Biochemist: The target is a DUF5672 domain-containing protein from Pseudomonadota.

Target sequence: MQPKLKLPSVTLITVTSVDIEKTNAALLHCCTCAEFGAVKMLCSQPPRLRHPQIQYIAIPSIDFLGYSRFIIEDLNKFVETEHCLIVQADGFIVDPARWQPRFLKFDYIGAPWPEYVGLNGPGHQRFRFGKNRVGNGGFSLRSKKLLEATAQIRFDQLNLPIKSEDIVICHYYFADLRSAGIRFAPSTLAARFSIEIATGNATLNSVFGFHGKHWLPAVYRAYPWLQV

Starting nanobody, numbered sequentially along the chain: QVQLVESGGGLVQAGDSLRLACAASGITGSIFLMGWFRQAPGKEREYIARIDYDGDSTYYADSVKGRYTISRDNAKNTAYLQMNSLKPEDTANYYCAALVDRPRSTPVGLDVYWGQGTQVTVSS

The two are predicted to dock like this:
Amino acid sequence: MQPKLKLPSVTLITVTSVDIEKTNAALLHCCTCAEFGAVKMLCSQPPRLRHPQIQYIAIPSIDFLGYSRFIIEDLNKFVETEHCLIVQADGFIVDPARWQPRFLKFDYIGAPWPEYVGLNGPGHQRFRFGKNRVGNGGFSLRSKKLLEATAQIRFDQLNLPIKSEDIVICHYYFADLRSAGIRFAPSTLAARFSIEIATGNATLNSVFGFHGKHWLPAVYRAYPWLQV
Amino acid sequence: QVQLVESGGGLVQAGDSLRLACAASGITGSIFLMGWFRQAPGKEREYIARIDYDGDSTYYADSVKGRYTISRDNAKNTAYLQMNSLKPEDTANYYCAALVDRPRSTPVGLDVYWGQGTQVTVSS
Repeated sequence: MQPKLKLPSVTLITVTSVDIEKTNAALLHCCTCAEFGAVKMLCSQPPRLRHPQIQYIAIPSIDFLGYSRFIIEDLNKFVETEHCLIVQADGFIVDPARWQPRFLKFDYIGAPWPEYVGLNGPGHQRFRFGKNRVGNGGFSLRSKKLLEATAQIRFDQLNLPIKSEDIVICHYYFADLRSAGIRFAPSTLAARFSIEIATGNATLNSVFGFHGKHWLPAVYRAYPWLQV
Repeated sequence: QVQLVESGGGLVQAGDSLRLACAASGITGSIFLMGWFRQAPGKEREYIARIDYDGDSTYYADSVKGRYTISRDNAKNTAYLQMNSLKPEDTANYYCAALVDRPRSTPVGLDVYWGQGTQVTVSS
């Protein structure tokens, strides 16, 4: 029998104003996978089924840009442990046995992006990630050091083509953050941490967690408690 | 050594009722929620009902909604599944499960426990 994964230096955290019950189910599921130093759900409405040791923190309803601003500027205020693990209704732990202690040696790890992604809108162009493709923010492990550094970014003053929080951090601010001593995980390690868009030989069977609604049917078959 | 023990299974005829019980013992924290699952031969396990710690919130799968009622007795750490208007397709091994929270001095987590199951057979 394998002992339960213990992550006392990690805050499990989610920020949402939509899909409250599905997000809560994902959070509770992660609590069955591992033990955390703290667990916080920042939400516009409380879920119906509440765990007595989880902190449910009221926030205003926020849209996509409001979420990105919150993650960049405000999330730091809610994390007192050395790391946080960000989860969403469509991004959470699938196999705690795939945890590696060396994940905690980095300041940012999330599912690696492919070299190109499409931009939204008519006549859109392919967006190319430069030196860093790590990575998706919806299921990501981040250090307190990273959160403190990104809290200095003034989101409303950004004039960027893409303002999703993970692309702002990992692409547009990569060089500045790297120069400030922030360690991004290499793509090969990030591919063991999470999957979002399958590349090479990556599958749900080879990763600690995932992000993306397209994985949910397979994940729900493995974890029935997630159905709400 | 948390243990969940199901009881109340058996052979009944279509249209009959049956009441299952799931008694929990060895609990050192508190039971956060209890649920019932079933597995028919050759099929995947089906999540059919849940009740929370205070009994205020319940869930029922569409396949049993209106026919099954989950309840609990906190003094006995026991959950009950009242099954009415039973059909042959309700034939399955019925399992209870519990999510148990940890004492406050430990890292935050939930433990999952399963019973060994009780057979329900509904003849036509």

Structural biologist: Every structure and outcome here is a computed prediction, untested by experiment.

Biochemist: Would G35I with L110W make the binder better?

Structural biologist: Probably not; it looks worse. Binder Leu110 nestles against target Leu28, Cys31, Thr32 and His51, while binder Gly35 grazes target Trp225. The mutant has no reliable modelled pose. Both side chains grow, so crowding at either site could be responsible.

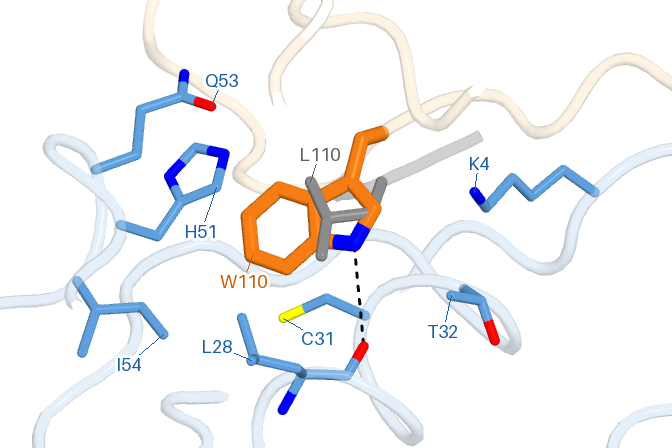
L110W near target Leu28, Cys31, Thr32 and His51, with the old side chain gray, the new one orange and target residues blue. Dashes in these pictures mark polar contacts in a single prediction; the text follows the consensus of the predictions, so the two can differ.

Biochemist: Assess whether L110Y with D111E damages binding.

Structural biologist: It does; predicted binding suffers badly. The mutations replace that same leucine and binder Asp111, which forms a salt bridge with target Lys4, and no convincing complex emerges. Glutamate keeps the charge, so I suspect the aromatic ring at 110, though neither change is isolated.

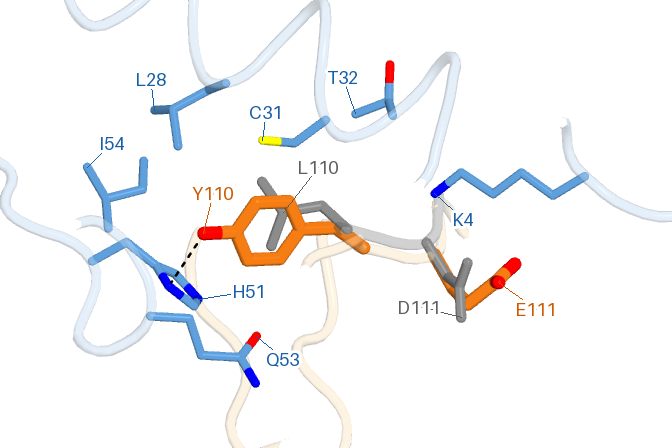
L110Y and D111E with target Lys4, Leu28, Cys31, Thr32 and His51.

Biochemist: Is the D111N, V112N mutant a weaker or stronger partner?

Structural biologist: Much stronger, the predictions suggest, and it becomes the best design so far. Binder Asn111 gives up the salt bridge and only brushes target Lys4. Position 112 trades valine's contact with target Thr32 for a hydrogen bond to target Trp225, which may help anchor the CDR3 loop.

Elsewhere, binder Glu44, Tyr47 and Arg102 gain contacts with target Arg221, Gln227 and Lys4, respectively. Binder Val108 loses its backbone hydrogen bond to target Phe36, and binder Leu110 leaves target His51. I cannot divide the credit between the two mutations.

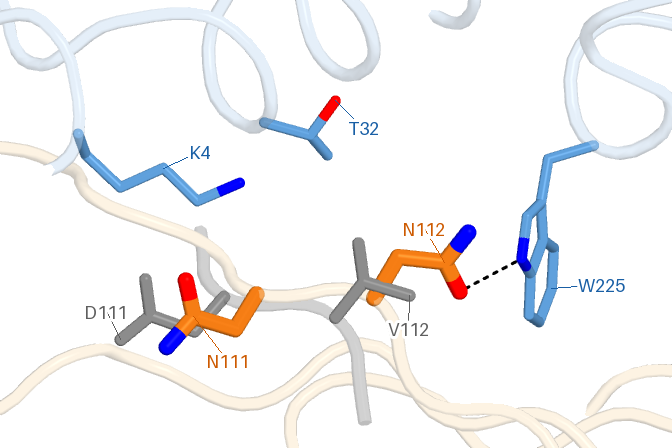
D111N and V112N with target Lys4, Thr32 and Trp225.

Biochemist: Would adding Y53V and P107N improve that design?

Structural biologist: Probably not; predicted binding looks about the same, so neither is kept. Binder position 53 makes no lasting contact either way. Binder Pro107 lies against target Gly37 and Ala38, whereas asparagine meets target Pro8, Glu35 and Phe36 and hydrogen-bonds to Glu35. Binder Val108 regains its bond to Phe36 but leaves target Cys31 and His51, so gains and losses may cancel.

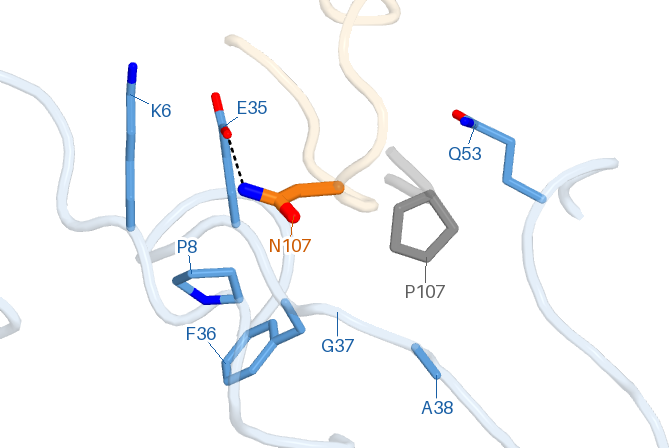
P107N with target Pro8, Glu35, Phe36, Gly37 and Ala38.

Biochemist: Do L33D and D52E together damage binding?

Structural biologist: They do; modelled binding suffers severely. Binder Leu33 touches target Leu49 and Trp225, and binder Asp52 also rests against Leu49. The mutant cannot be placed with confidence. Burying a new charge between those hydrophobic residues is plausibly costly, although the longer glutamate may contribute.

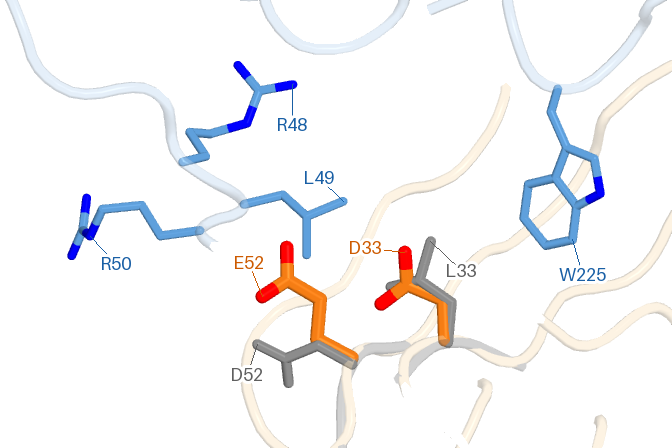
L33D and D52E overlaid on the earlier pose, near target Leu49 and Trp225.

Biochemist: Is the L33V mutant a weaker or stronger partner?

Structural biologist: Stronger, by prediction, and it is now the best design so far. Valine keeps the contacts with target Leu49 and Trp225, and binder Ser57 gains a hydrogen bond to the backbone of target Arg48. A shorter side chain that is still hydrophobic may let the neighboring CDR2 loop settle closer.

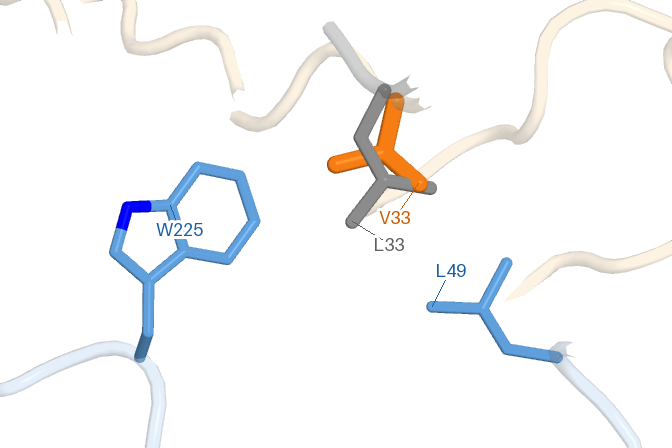
L33V with target Leu49 and Trp225.

Biochemist: Would S57D with R104G make the binder better?

Structural biologist: Probably, yes; predicted binding improves, and both are carried forward. Where serine bonds to the backbone of target Arg48, binder Asp57 lies against that arginine and forms a salt bridge. New backbone hydrogen bonds also link binder Thr58 to Arg48 and binder Tyr47 to target Gln227. The charge pairing is an attractive explanation, since binder position 104 has no steady contact before or after, but glycine could help by changing the loop's shape.

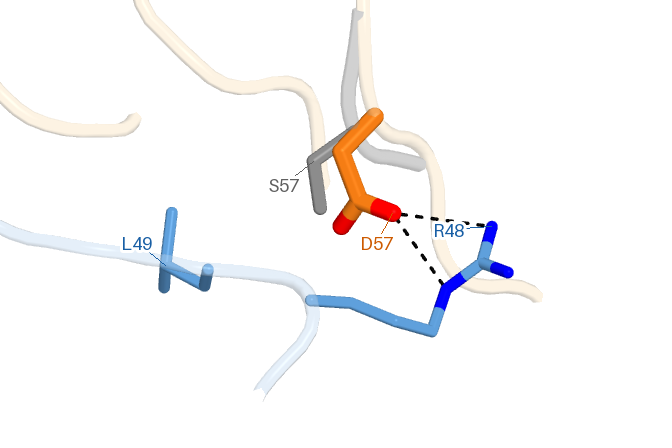
S57D with target Arg48 and Leu49.

Biochemist: Assess whether R102Y with L110I harms binding.

Structural biologist: It does; expected binding falls sharply, with no dependable pose. Binder Arg102 forms a salt bridge with target Glu35, despite sitting near the positive target Lys4, and tyrosine cannot replace that bridge. Binder Leu110 fits against target Cys31 and Thr32 and shares a backbone hydrogen bond with Cys31. Isoleucine branches nearer the backbone and might disturb that fit, so either mutation could be at fault.

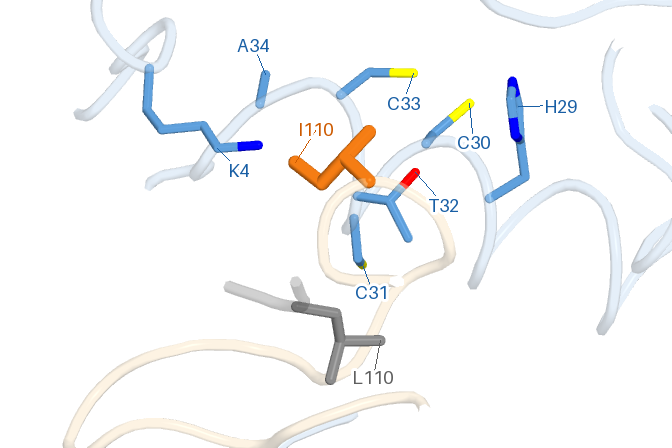
L110I overlaid on the earlier pose, near target Cys31 and Thr32.

Biochemist: Does R50I give a weaker or stronger partner?

Structural biologist: Far weaker, it appears from the prediction. Binder Arg50 leans on target Leu49, while isoleucine finds no stable contact. The pose shifts, and binder Tyr47 loses its hold on target Trp225 and Gln227. Arginine's reach may support this whole arrangement, so a hydrophobic neighbor does not necessarily call for a more hydrophobic residue.

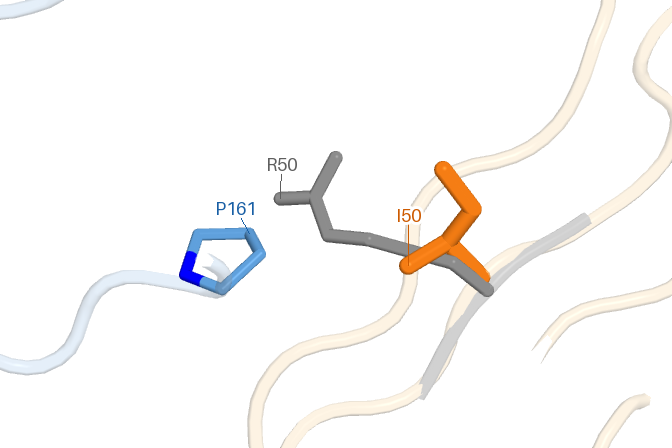
R50I with the old binder overlaid on the new pose, near target Pro161.

Biochemist: Would Y59A with L99T be an improvement?

Structural biologist: Probably not; it looks far worse, and no trustworthy complex is predicted. Binder Tyr59 hydrogen-bonds to the backbone of target Gln227 and touches target Val228, while binder Leu99 sits against target Trp225. Alanine removes the ring and hydroxyl, and threonine offers less hydrophobic surface. Either loss could loosen the grip on the target's C-terminal end.

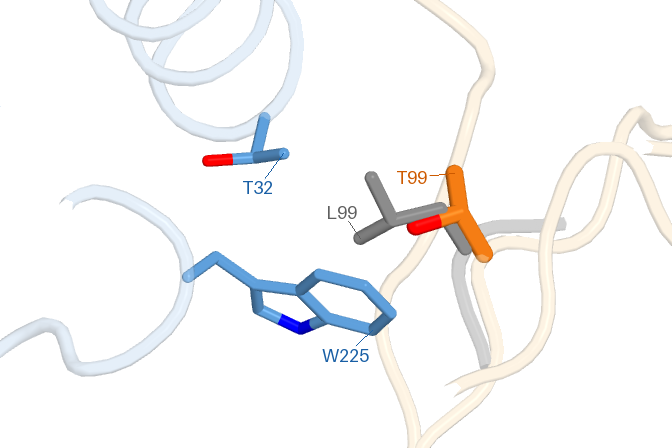
L99T overlaid on the earlier pose, with target Thr32 and Trp225.

Biochemist: Assess whether V33L with R50W damages binding.

Structural biologist: It does; computed binding suffers greatly. Binder Val33 and Arg50 both meet target Leu49, with Val33 also touching target Trp225, but the mutant has no clear placement. Earlier designs accommodate leucine at 33, so the bulky, uncharged tryptophan is the likelier problem, perhaps aggravated by enlarging both residues together.

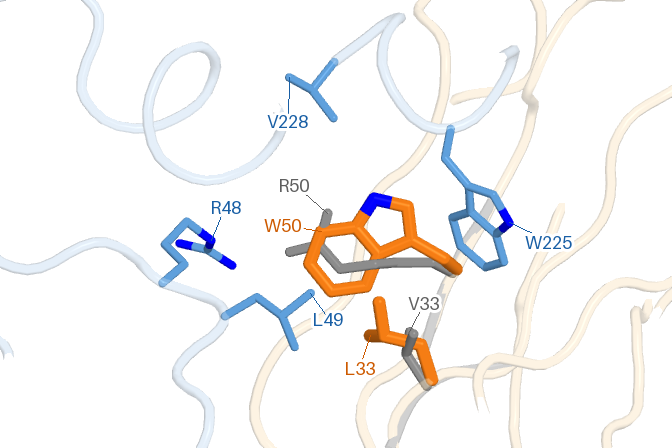
V33L and R50W overlaid on the earlier pose, with target Arg48, Leu49, Trp225 and Val228.

Biochemist: Is the D52N, T106P mutant a weaker or stronger partner?

Structural biologist: Apparently neither in the prediction, so the best design so far stands. Binder Asn52 only skims target Leu49, where aspartate makes fuller contact. At binder position 106, threonine and proline alike scarcely reach target Glu35 and Phe36. Neither the charge at 52 nor the hydroxyl at 106 seems essential.

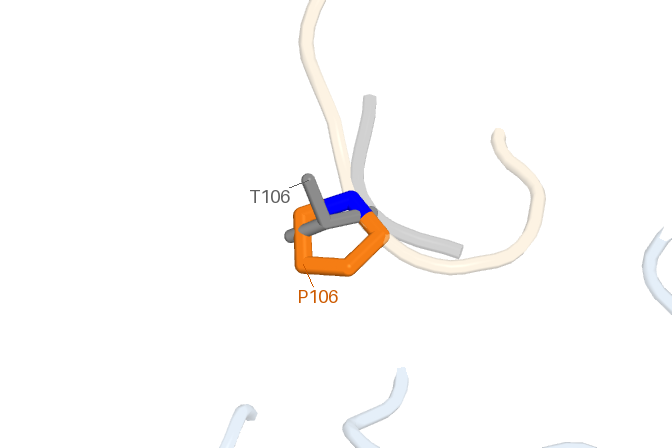
T106P, with no target residue close enough to draw.

Biochemist: Would G35I with D52E make the binder better?

Structural biologist: Probably not; predicted binding looks much worse. The local contacts don't explain it: binder position 35 still grazes target Trp225, and 52 still rests on target Leu49. However, binder Val33 loses Trp225, and binder Arg45 and Tyr47 lose backbone hydrogen bonds to target Gln227. Extra bulk at either site may displace its neighbors.

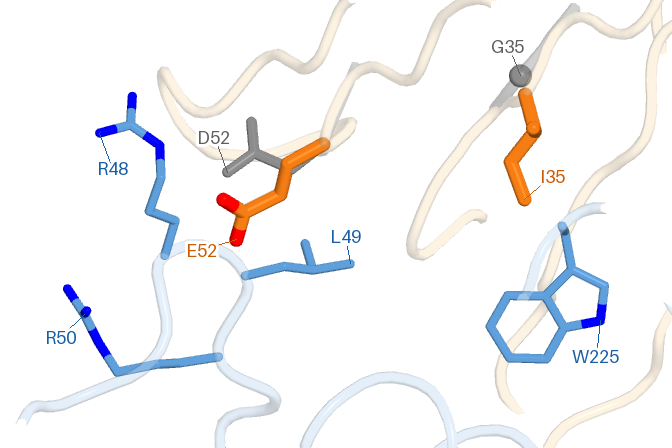
G35I and D52E with target Arg48, Leu49, Arg50 and Trp225.

Biochemist: Does V108S damage binding?

Structural biologist: It does; predicted binding drops steeply. Binder Val108 tucks among target Cys31, Val39, His51 and Gln53, and with serine the pose becomes uncertain. This single change suggests that the site needs nonpolar bulk, which a small hydroxyl-bearing side chain cannot supply.

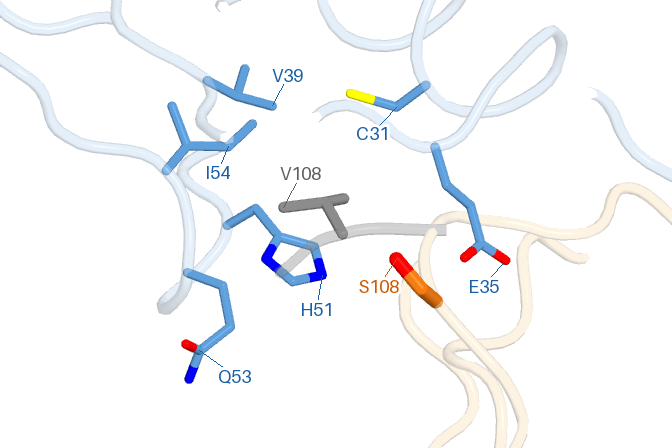
V108S overlaid on the earlier pose, near target Cys31, Val39, His51 and Gln53.

Biochemist: Is the N111D mutant a weaker or stronger partner?

Structural biologist: Much weaker, by prediction. Binder Asn111 hardly contacts target Lys4, yet restoring aspartate leaves no credible pose, even though it pairs with that lysine in the starting design. The contacts offer no clear reason. Neutral asparagine is favored in this background, perhaps because stripping water from a charge costs more than the salt bridge repays.

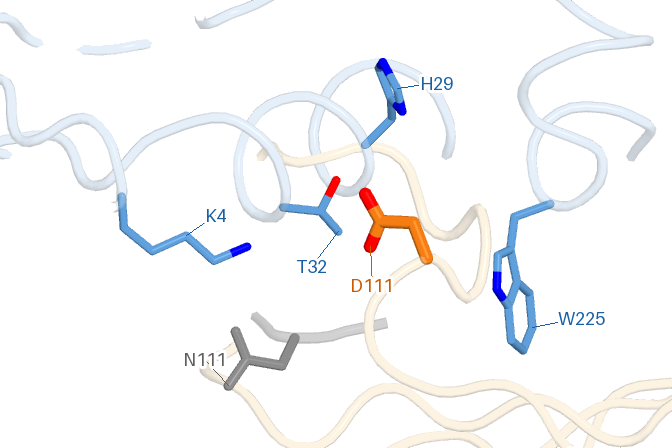
N111D overlaid on the earlier pose, with target Lys4, His29, Thr32 and Trp225.

Biochemist: Which design is best overall?

Structural biologist: The one carrying L33V, S57D, R104G, D111N and V112N. It is predicted to bind far better than the start, with a confidently modelled interface.

Its sequence is: QVQLVESGGGLVQAGDSLRLACAASGITGSIFVMGWFRQAPGKEREYIARIDYDGDDTYYADSVKGRYTISRDNAKNTAYLQMNSLKPEDTANYYCAALVDRPGSTPVGLNNYWGQGTQVTVSS

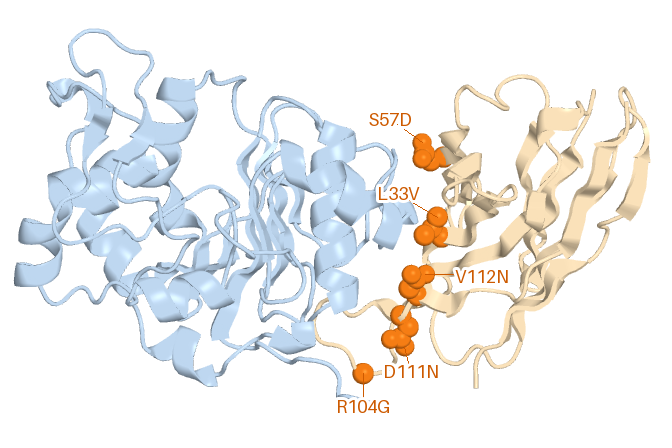
The final complex, with the target pale blue, the binder pale orange and side chains that differ from the start as orange spheres.

Biochemist: What does this target want from a binder?

Structural biologist: The predictions favor closely fitted hydrophobic contacts. Binder Val33, Phe37, Tyr47 and Leu99 gather around target Trp225, while binder Phe32, Val33 and Arg50 cover target Leu49. Binder Val108 and Leu110 hold the patch around target Cys31. Single mutations give the clearest support to compact valines at 33 and 108, a long arginine at 50 and a neutral asparagine at 111.

Around that core, the predictions favor polar partners, though the evidence comes from paired mutations: binder Asp57 for target Arg48, binder Asn112 for target Trp225, binder Tyr59 for target Gln227 and binder Arg102 for target Glu35.

On the binder, they argue against serine at 108, isoleucine at 50 and a return to aspartate at 111. Less conclusively, they discourage charge at 33, added bulk at 35 or 52, tryptophan at 50 and replacing the leucines at 99 and 110.